# Substitutions in a nanobody against a bacterial thioredoxin

The surface this nanobody covers consists of a β-strand, nearby loops and one face of a helix, with hydrophobic side chains set among charged ones. It belongs to the target, a bacterial thiol reductase thioredoxin. All structures and binding outcomes here are computed predictions, not measurements.

Target sequence: MFQDFDPHRPEPARESVDAMKGPAVLEFGANWCPICQGAQPLIKAALDKHPEIEHIKVEDGKGKPLGRSYKVKLWPTLIFLKDGQEVARLVRPDNGGAIAKALAEL

Starting nanobody: QVQLQESGGGLVAAGGSLRLSCAASGNTSSINVMGWYRQAPGKERELVASIIDEIETHYADSVKGRFTISRDNAKNTVYLAMASLKPEDTAVYYCAAGSGILFVRDNRRTYEADYWGQGTQVTVSS

Predicted complex (target, then binder):
Amino acid sequence: MFQDFDPHRPEPARESVDAMKGPAVLEFGANWCPICQGAQPLIKAALDKHPEIEHIKVEDGKGKPLGRSYKVKLWPTLIFLKDGQEVARLVRPDNGGAIAKALAEL
Amino acid sequence: QVQLQESGGGLVAAGGSLRLSCAASGNTSSINVMGWYRQAPGKERELVASIIDEIETHYADSVKGRFTISRDNAKNTVYLAMASLKPEDTAVYYCAAGSGILFVRDNRRTYEADYWGQGTQVTVSS
Repeated sequence: MFQDFDPHRPEPARESVDAMKGPAVLEFGANWCPICQGAQPLIKAALDKHPEIEHIKVEDGKGKPLGRSYKVKLWPTLIFLKDGQEVARLVRPDNGGAIAKALAEL
Repeated sequence: QVQLQESGGGLVAAGGSLRLSCAASGNTSSINVMGWYRQAPGKERELVASIIDEIETHYADSVKGRFTISRDNAKNTVYLAMASLKPEDTAVYYCAAGSGILFVRDNRRTYEADYWGQGTQVTVSS
């Protein structure tokens, strides 16, 4: 299910992410971020075509270690994971074609 | 179709500076990442620096602290300010641009470049 970033949900530990199996996408951002807001329709449209891919929305910010462990600098950033290992990323995606292309790597 | 035009290469003494420019023209709406690769004789082409949206930069370890990438989105132009140049920086420098997907292959990040410039020679003499 696609949903907004939840500022009250603890982010997963990096070790837990590394241990995941199957295809997943981490999305780093925040609800107040205008670029994140603009990207939401593109991200939703792309991931709705792939219900088998786990979509994890992670609120990022000062003092939050998961985004730092992935060296996330800009929002939104999508990290494409296969069995817990990053195979691609998109920084500030602005078209659905790029998202679909990255999803094909999973 | 996008065309990339480099300028600013040349011969410089070790310790010197150069500034490369690359102007993009054509249908640039599909460009998210711009950057610079270099290729020395007998070596594989390597990513030197990349920039997304004027802000997010990446540098090869060999150039960190000496090179600065910047981008003017209004002019579709990327710049590489090169300082403290060394003879090992001698190479053909290529401007490259693409959709912004950063792949991880062999523990290295690279982006898929859709467009390449013709290259500009940088030669650093001792």

Numbering is sequential along each chain and follows no antibody scheme. Target residues are labelled as such, and all others are the binder's. The starting nanobody is the first running best, and substitutions carry forward only where stated.

## 1. L102->P

In CDR3, L102 lies against target R89 and shares a backbone hydrogen bond with it. L102->P is expected to weaken the complex. The candidate cannot be placed reliably on the target. Proline lacks an amide hydrogen and restricts the backbone, so it probably disrupts pairing with the target strand.

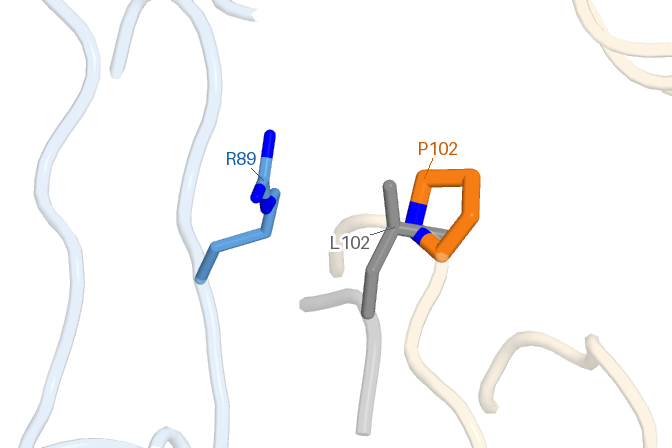
L102->P is overlaid on the earlier pose near target R89, with the old side chain gray, the new one orange and the target blue. Throughout, dashed lines are the polar contacts of just the one model drawn; the text counts only contacts that most of the models share.

## 2. L102->R/F103->Y

L102 pairs with target R89, while its neighbor F103 touches E105 on the target helix. Predicted binding deteriorates, and no dependable pose emerges. Arginine may be repelled by target R89, but its effect cannot be separated from the tyrosine's.

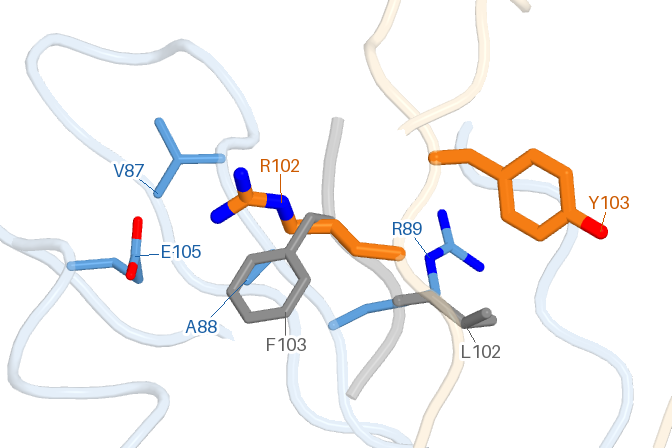
L102->R/F103->Y is overlaid on the earlier pose, with target V87, A88, R89 and E105.

## 3. L102->T

A smaller, polar residue replaces the leucine that meets target R89 through both backbone and side chain. This candidate is predicted to bind about as strongly as the running best, which stays. T102 keeps the backbone bond but loses the side-chain contact, and E56 leaves target V91. The backbone seems to matter most at this position.

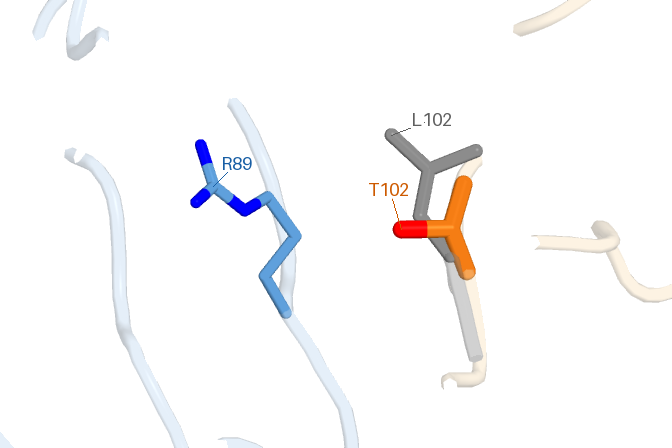
L102->T is shown beside target R89.

## 4. E56->R/I101->R/L102->I

E56 in CDR2 touches target K73, L74 and V91. In CDR3, I101 sits against target L90, A98 and K101, and L102 pairs with target R89. These substitutions are expected to weaken the complex. The pose becomes uncertain. Both arginines bring positive charge toward target lysines, a plausible cost, though no substitution is isolated.

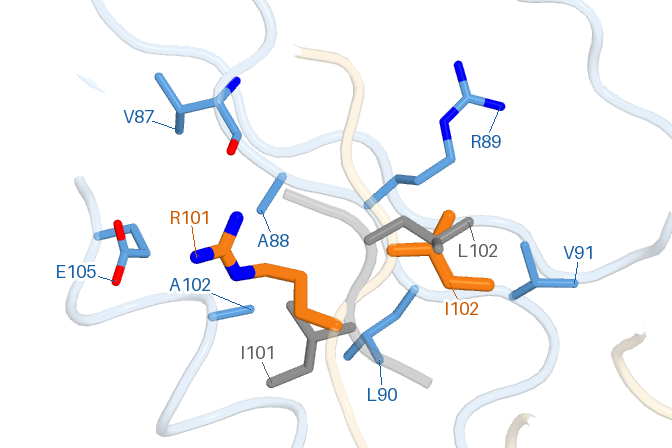
I101->R/L102->I is overlaid on the earlier pose, with target V87 through V91, A102 and E105.

## 5. E56->T

E56, beside target K73, L74 and V91, now changes alone. Modelled binding deteriorates. Without a trustworthy pose, contacts cannot explain why, though threonine's branched shape may fit this spot poorly.

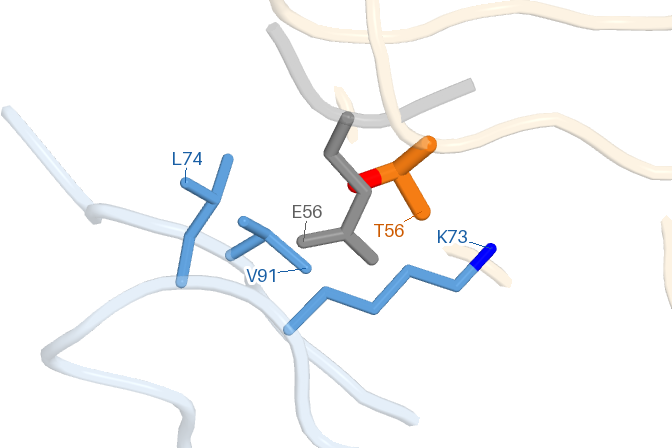
E56->T is shown with target K73, L74 and V91.

## 6. I52->T

I52 in CDR2 rests on target V91. The candidate is predicted to bind more weakly than the running best, and its placement is unresolved. Being smaller and more polar, threonine probably covers the hydrophobic valine less well.

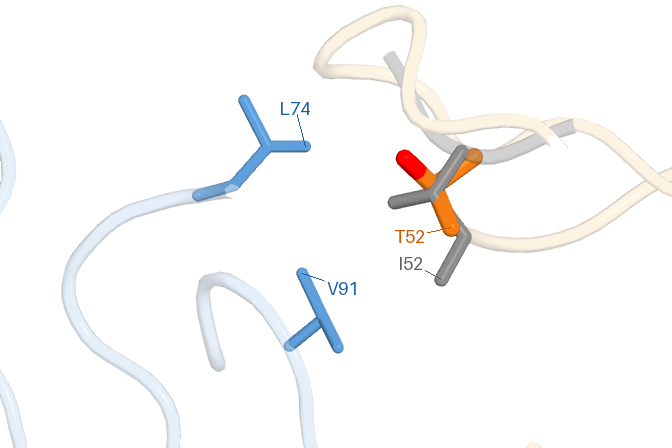
I52->T is overlaid on the earlier pose, with target L74 and V91.

## 7. D53->N/I101->M/R105->L

D53 in CDR2 forms a salt bridge with target R92. In CDR3, I101 contacts target L90, A98 and K101, while R105 only grazes target E105. The combination is expected to weaken the complex, and it yields no reliable pose. Neutral asparagine cannot keep the salt bridge, but either of the other changes could also contribute.

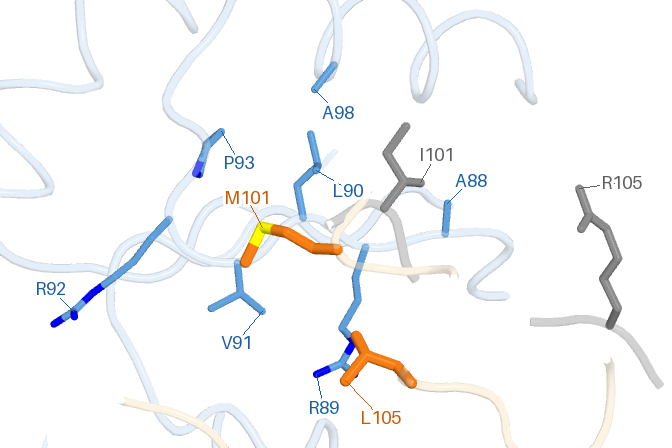
I101->M/R105->L is overlaid on the earlier pose, with target A88 through P93 and A98.

## 8. I101->L/R109->W/E112->D

All three positions lie in CDR3. I101 touches target L90, A98 and K101, and E112 forms a salt bridge with that lysine. R109 bridges to target E86 but sits near the like charge of target R89. Predicted binding improves, and this candidate becomes the running best.

L101 contacts target L90, K101 and A102, D112 keeps the salt bridge, and W109 lies against target E86 and R89. Elsewhere, I52 reaches target L74, and E56 trades its contact with target V91 for a salt bridge to target R89. L102 and F103 lose their packing against target R89 and E105, respectively. Replacing a repelled charge with a broad ring may help, but the credit belongs to the set.

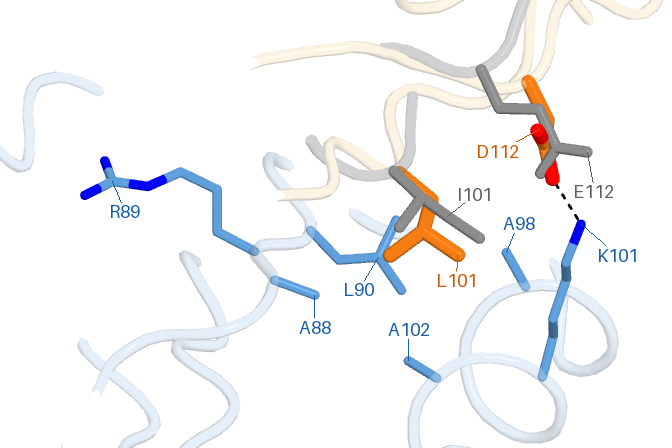
I101->L/E112->D is shown with target residues including L90, A98, K101 and A102.

## 9. D53->Q

D53 pairs its negative charge with target R92. This candidate is predicted to bind more weakly than the running best. No clear pose results, plausibly because the longer, neutral glutamine cannot form that salt bridge.

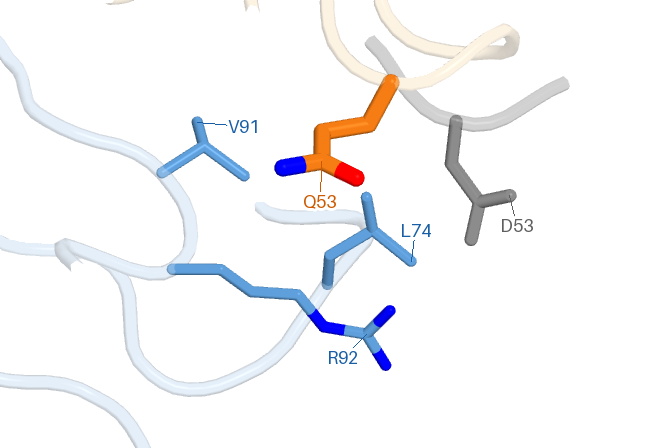
D53->Q is shown with target L74, V91 and R92.

## 10. D53->P

The same partner of target R92 now becomes proline. The substitution is expected to weaken the complex. P53 makes no lasting contact with the target. N32 in CDR1 loses a hydrogen bond to the backbone of target R92 and I52 leaves target L74, although F103 regains target E105. Together with glutamine, this suggests that the charge matters here.

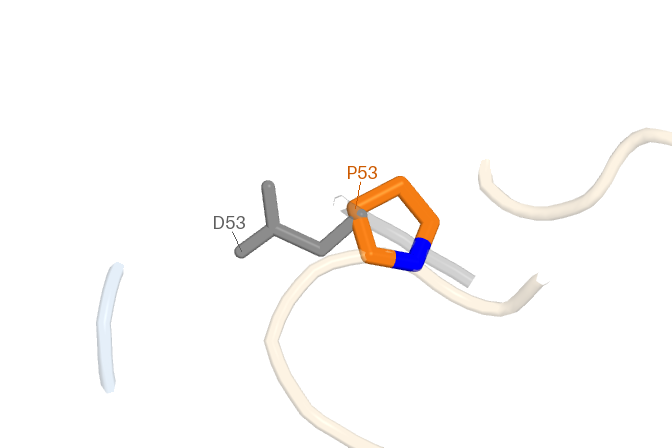
D53->P is shown with the old binder overlaid on the new pose and no target residue near enough to draw.

## 11. E56->Y

In the running best, E56 touches target K73 and forms a salt bridge with target R89. Computed binding remains comparable, so glutamate stays. Y56 hydrogen-bonds to target R89 and lies against it and target V91. W109 shifts from target R89 to target A88, and I52 loses target L74. The new contacts may offset the losses, so charge seems dispensable at position 56.

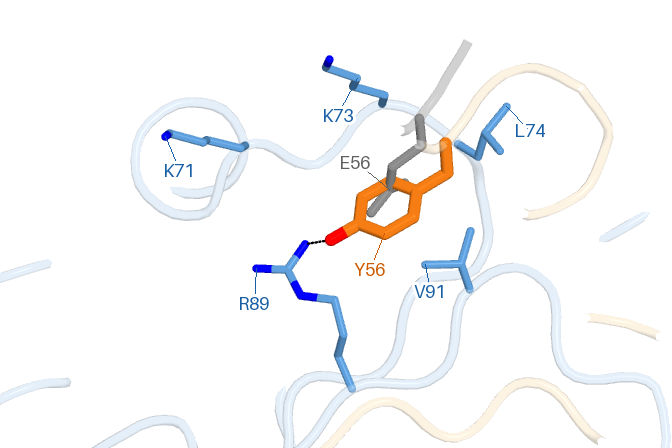
E56->Y is shown with target K71, K73, L74, R89 and V91.

## 12. E56->D

The acid that meets target K73 and R89 is shortened by one methylene group. The candidate is predicted to bind more strongly than the running best and replaces it. D56 nestles against target K73 and L74, without the bridge to target R89. A shorter, less flexible acid may suit this lysine-bearing loop, though the contacts alone do not explain the gain.

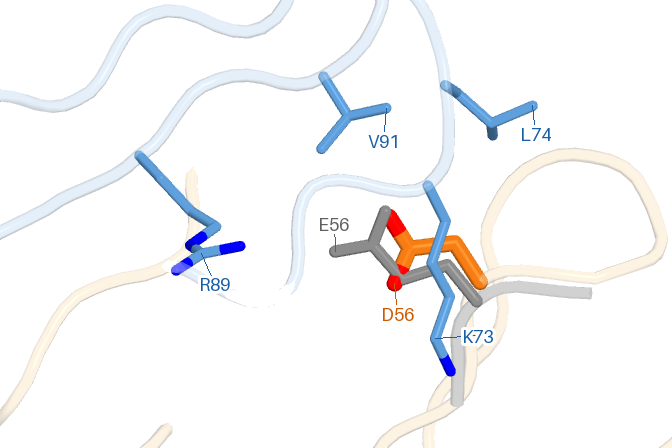
E56->D is shown with target K73, L74, R89 and V91.

## 13. F103->V

F103 in CDR3 currently rests against A88 on the target strand. F103->V is expected to weaken the complex. V103 touches target E105 instead. Valine probably fills less of the space between strand and helix than the aromatic ring does.

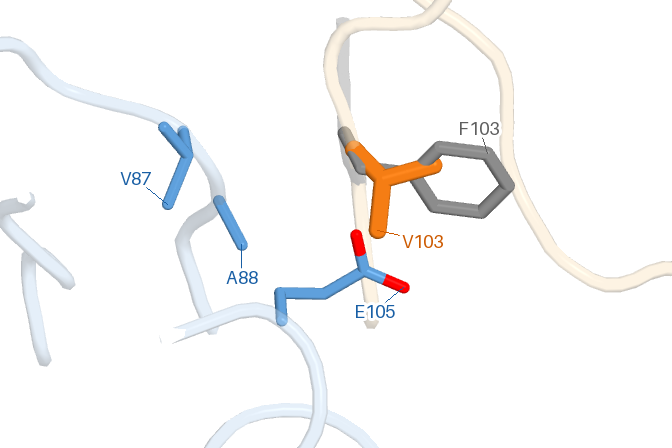
F103->V is shown with target V87, A88 and E105.

## 14. S29->F/D53->G/D56->E

S29 in CDR1 just brushes target D94, D53 bridges to target R92, and D56 contacts target K73 and L74. Predicted binding deteriorates sharply, and the binder has no settled placement. The set removes the charge at 53, reverses the favorable change at 56 and adds bulk at the rim. These costs may accumulate, but their shares are unknown.

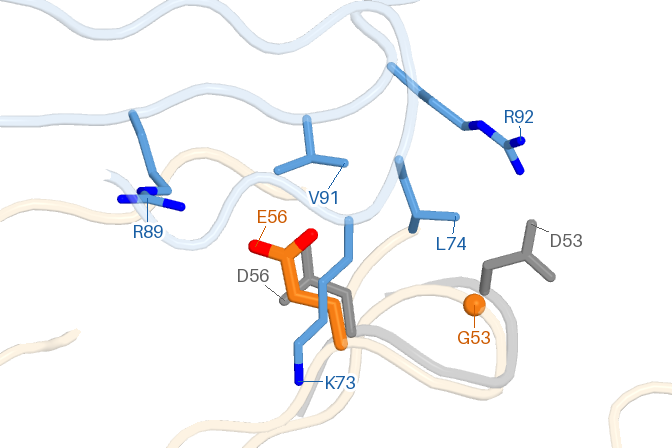
D53->G/D56->E is shown with target K73, L74, R89, V91 and R92.

## 15. V104->L

V104 in CDR3 shares a backbone hydrogen bond with target V87. This candidate is modelled as binding more strongly and becomes the running best. L104 keeps that bond, and G100 gains a backbone bond with target V91. Leucine may let the loop settle along more of the target strand, which would be an indirect benefit.

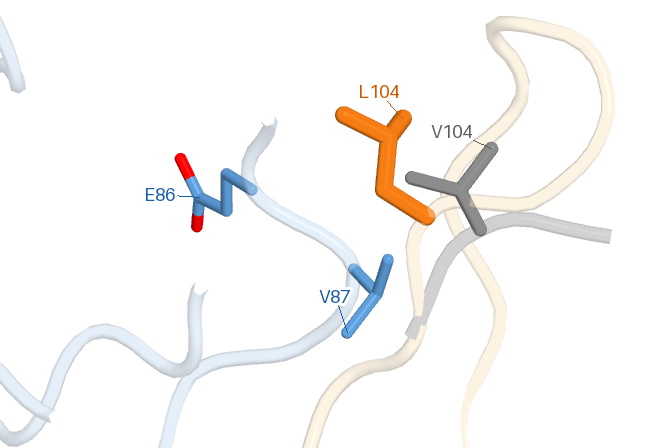
V104->L is shown with target E86 and V87.

## 16. I55->V/Y111->F

I55 in CDR2 touches target K73 and L74, while Y111 in CDR3 has no persistent target contact. The pair is expected to strengthen the complex, and both substitutions carry forward. V55 keeps only target L74, F111 still makes no steady contact, and D112 now also presses against target K101. A subtle loop adjustment is possible, but the contacts give no clear cause and neither change is isolated.

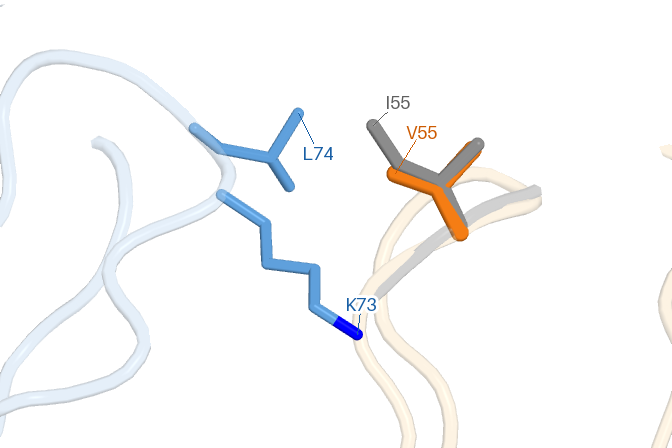
I55->V is shown with target K73 and L74.

## What this target wants from a binder

Candidate 16 is the overall best, carrying I55->V/E56->D/I101->L/V104->L/R109->W/Y111->F/E112->D. It is predicted to bind far better than the starting nanobody, and its interface is modelled with confidence.

Final nanobody: QVQLQESGGGLVAAGGSLRLSCAASGNTSSINVMGWYRQAPGKERELVASIIDEVDTHYADSVKGRFTISRDNAKNTVYLAMASLKPEDTAVYYCAAGSGLLFLRDNRWTFDADYWGQGTQVTVSS

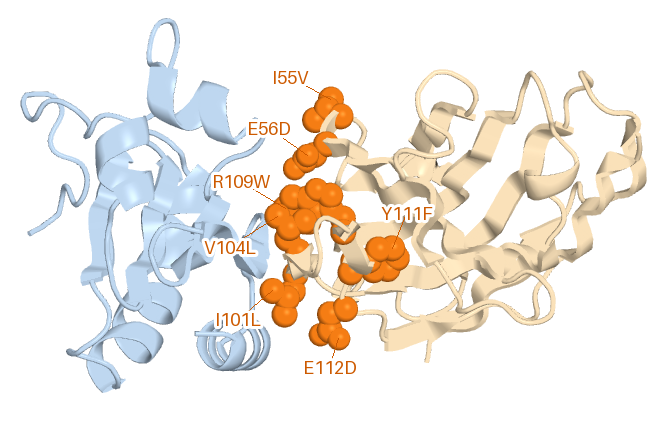
The whole final complex is shown with the target pale blue, the binder pale orange and the side chains that differ from the start as orange spheres.

The predictions favor a CDR3 that runs along the target strand, with the backbones of G100, L102 and L104 bonded to target V91, R89 and V87, respectively. Position 102 tolerates threonine, while 104 prefers leucine to valine. Large hydrophobic side chains flank this pairing: L101 against target L90 and the helix, F103 beside target E105, and W109 over target E86 and R89. The support for L101 and W109 comes only from a combined change.

In CDR2, the predictions favor aliphatic residues at 52 and 55 over the patch formed by target L74 and V91, with aspartate at 56 beside target K73. Salt bridges join D53 to target R92, D112 to target K101 and R105 to target E105. Of these, only D53 is tested by single substitutions.

The predictions disfavor proline at 102, threonine at 52 or 56, valine in place of the ring at 103, and loss of the acid at 53. More tentatively, since the evidence comes from combined changes, they also disfavor arginines placed near the target's own positive charges.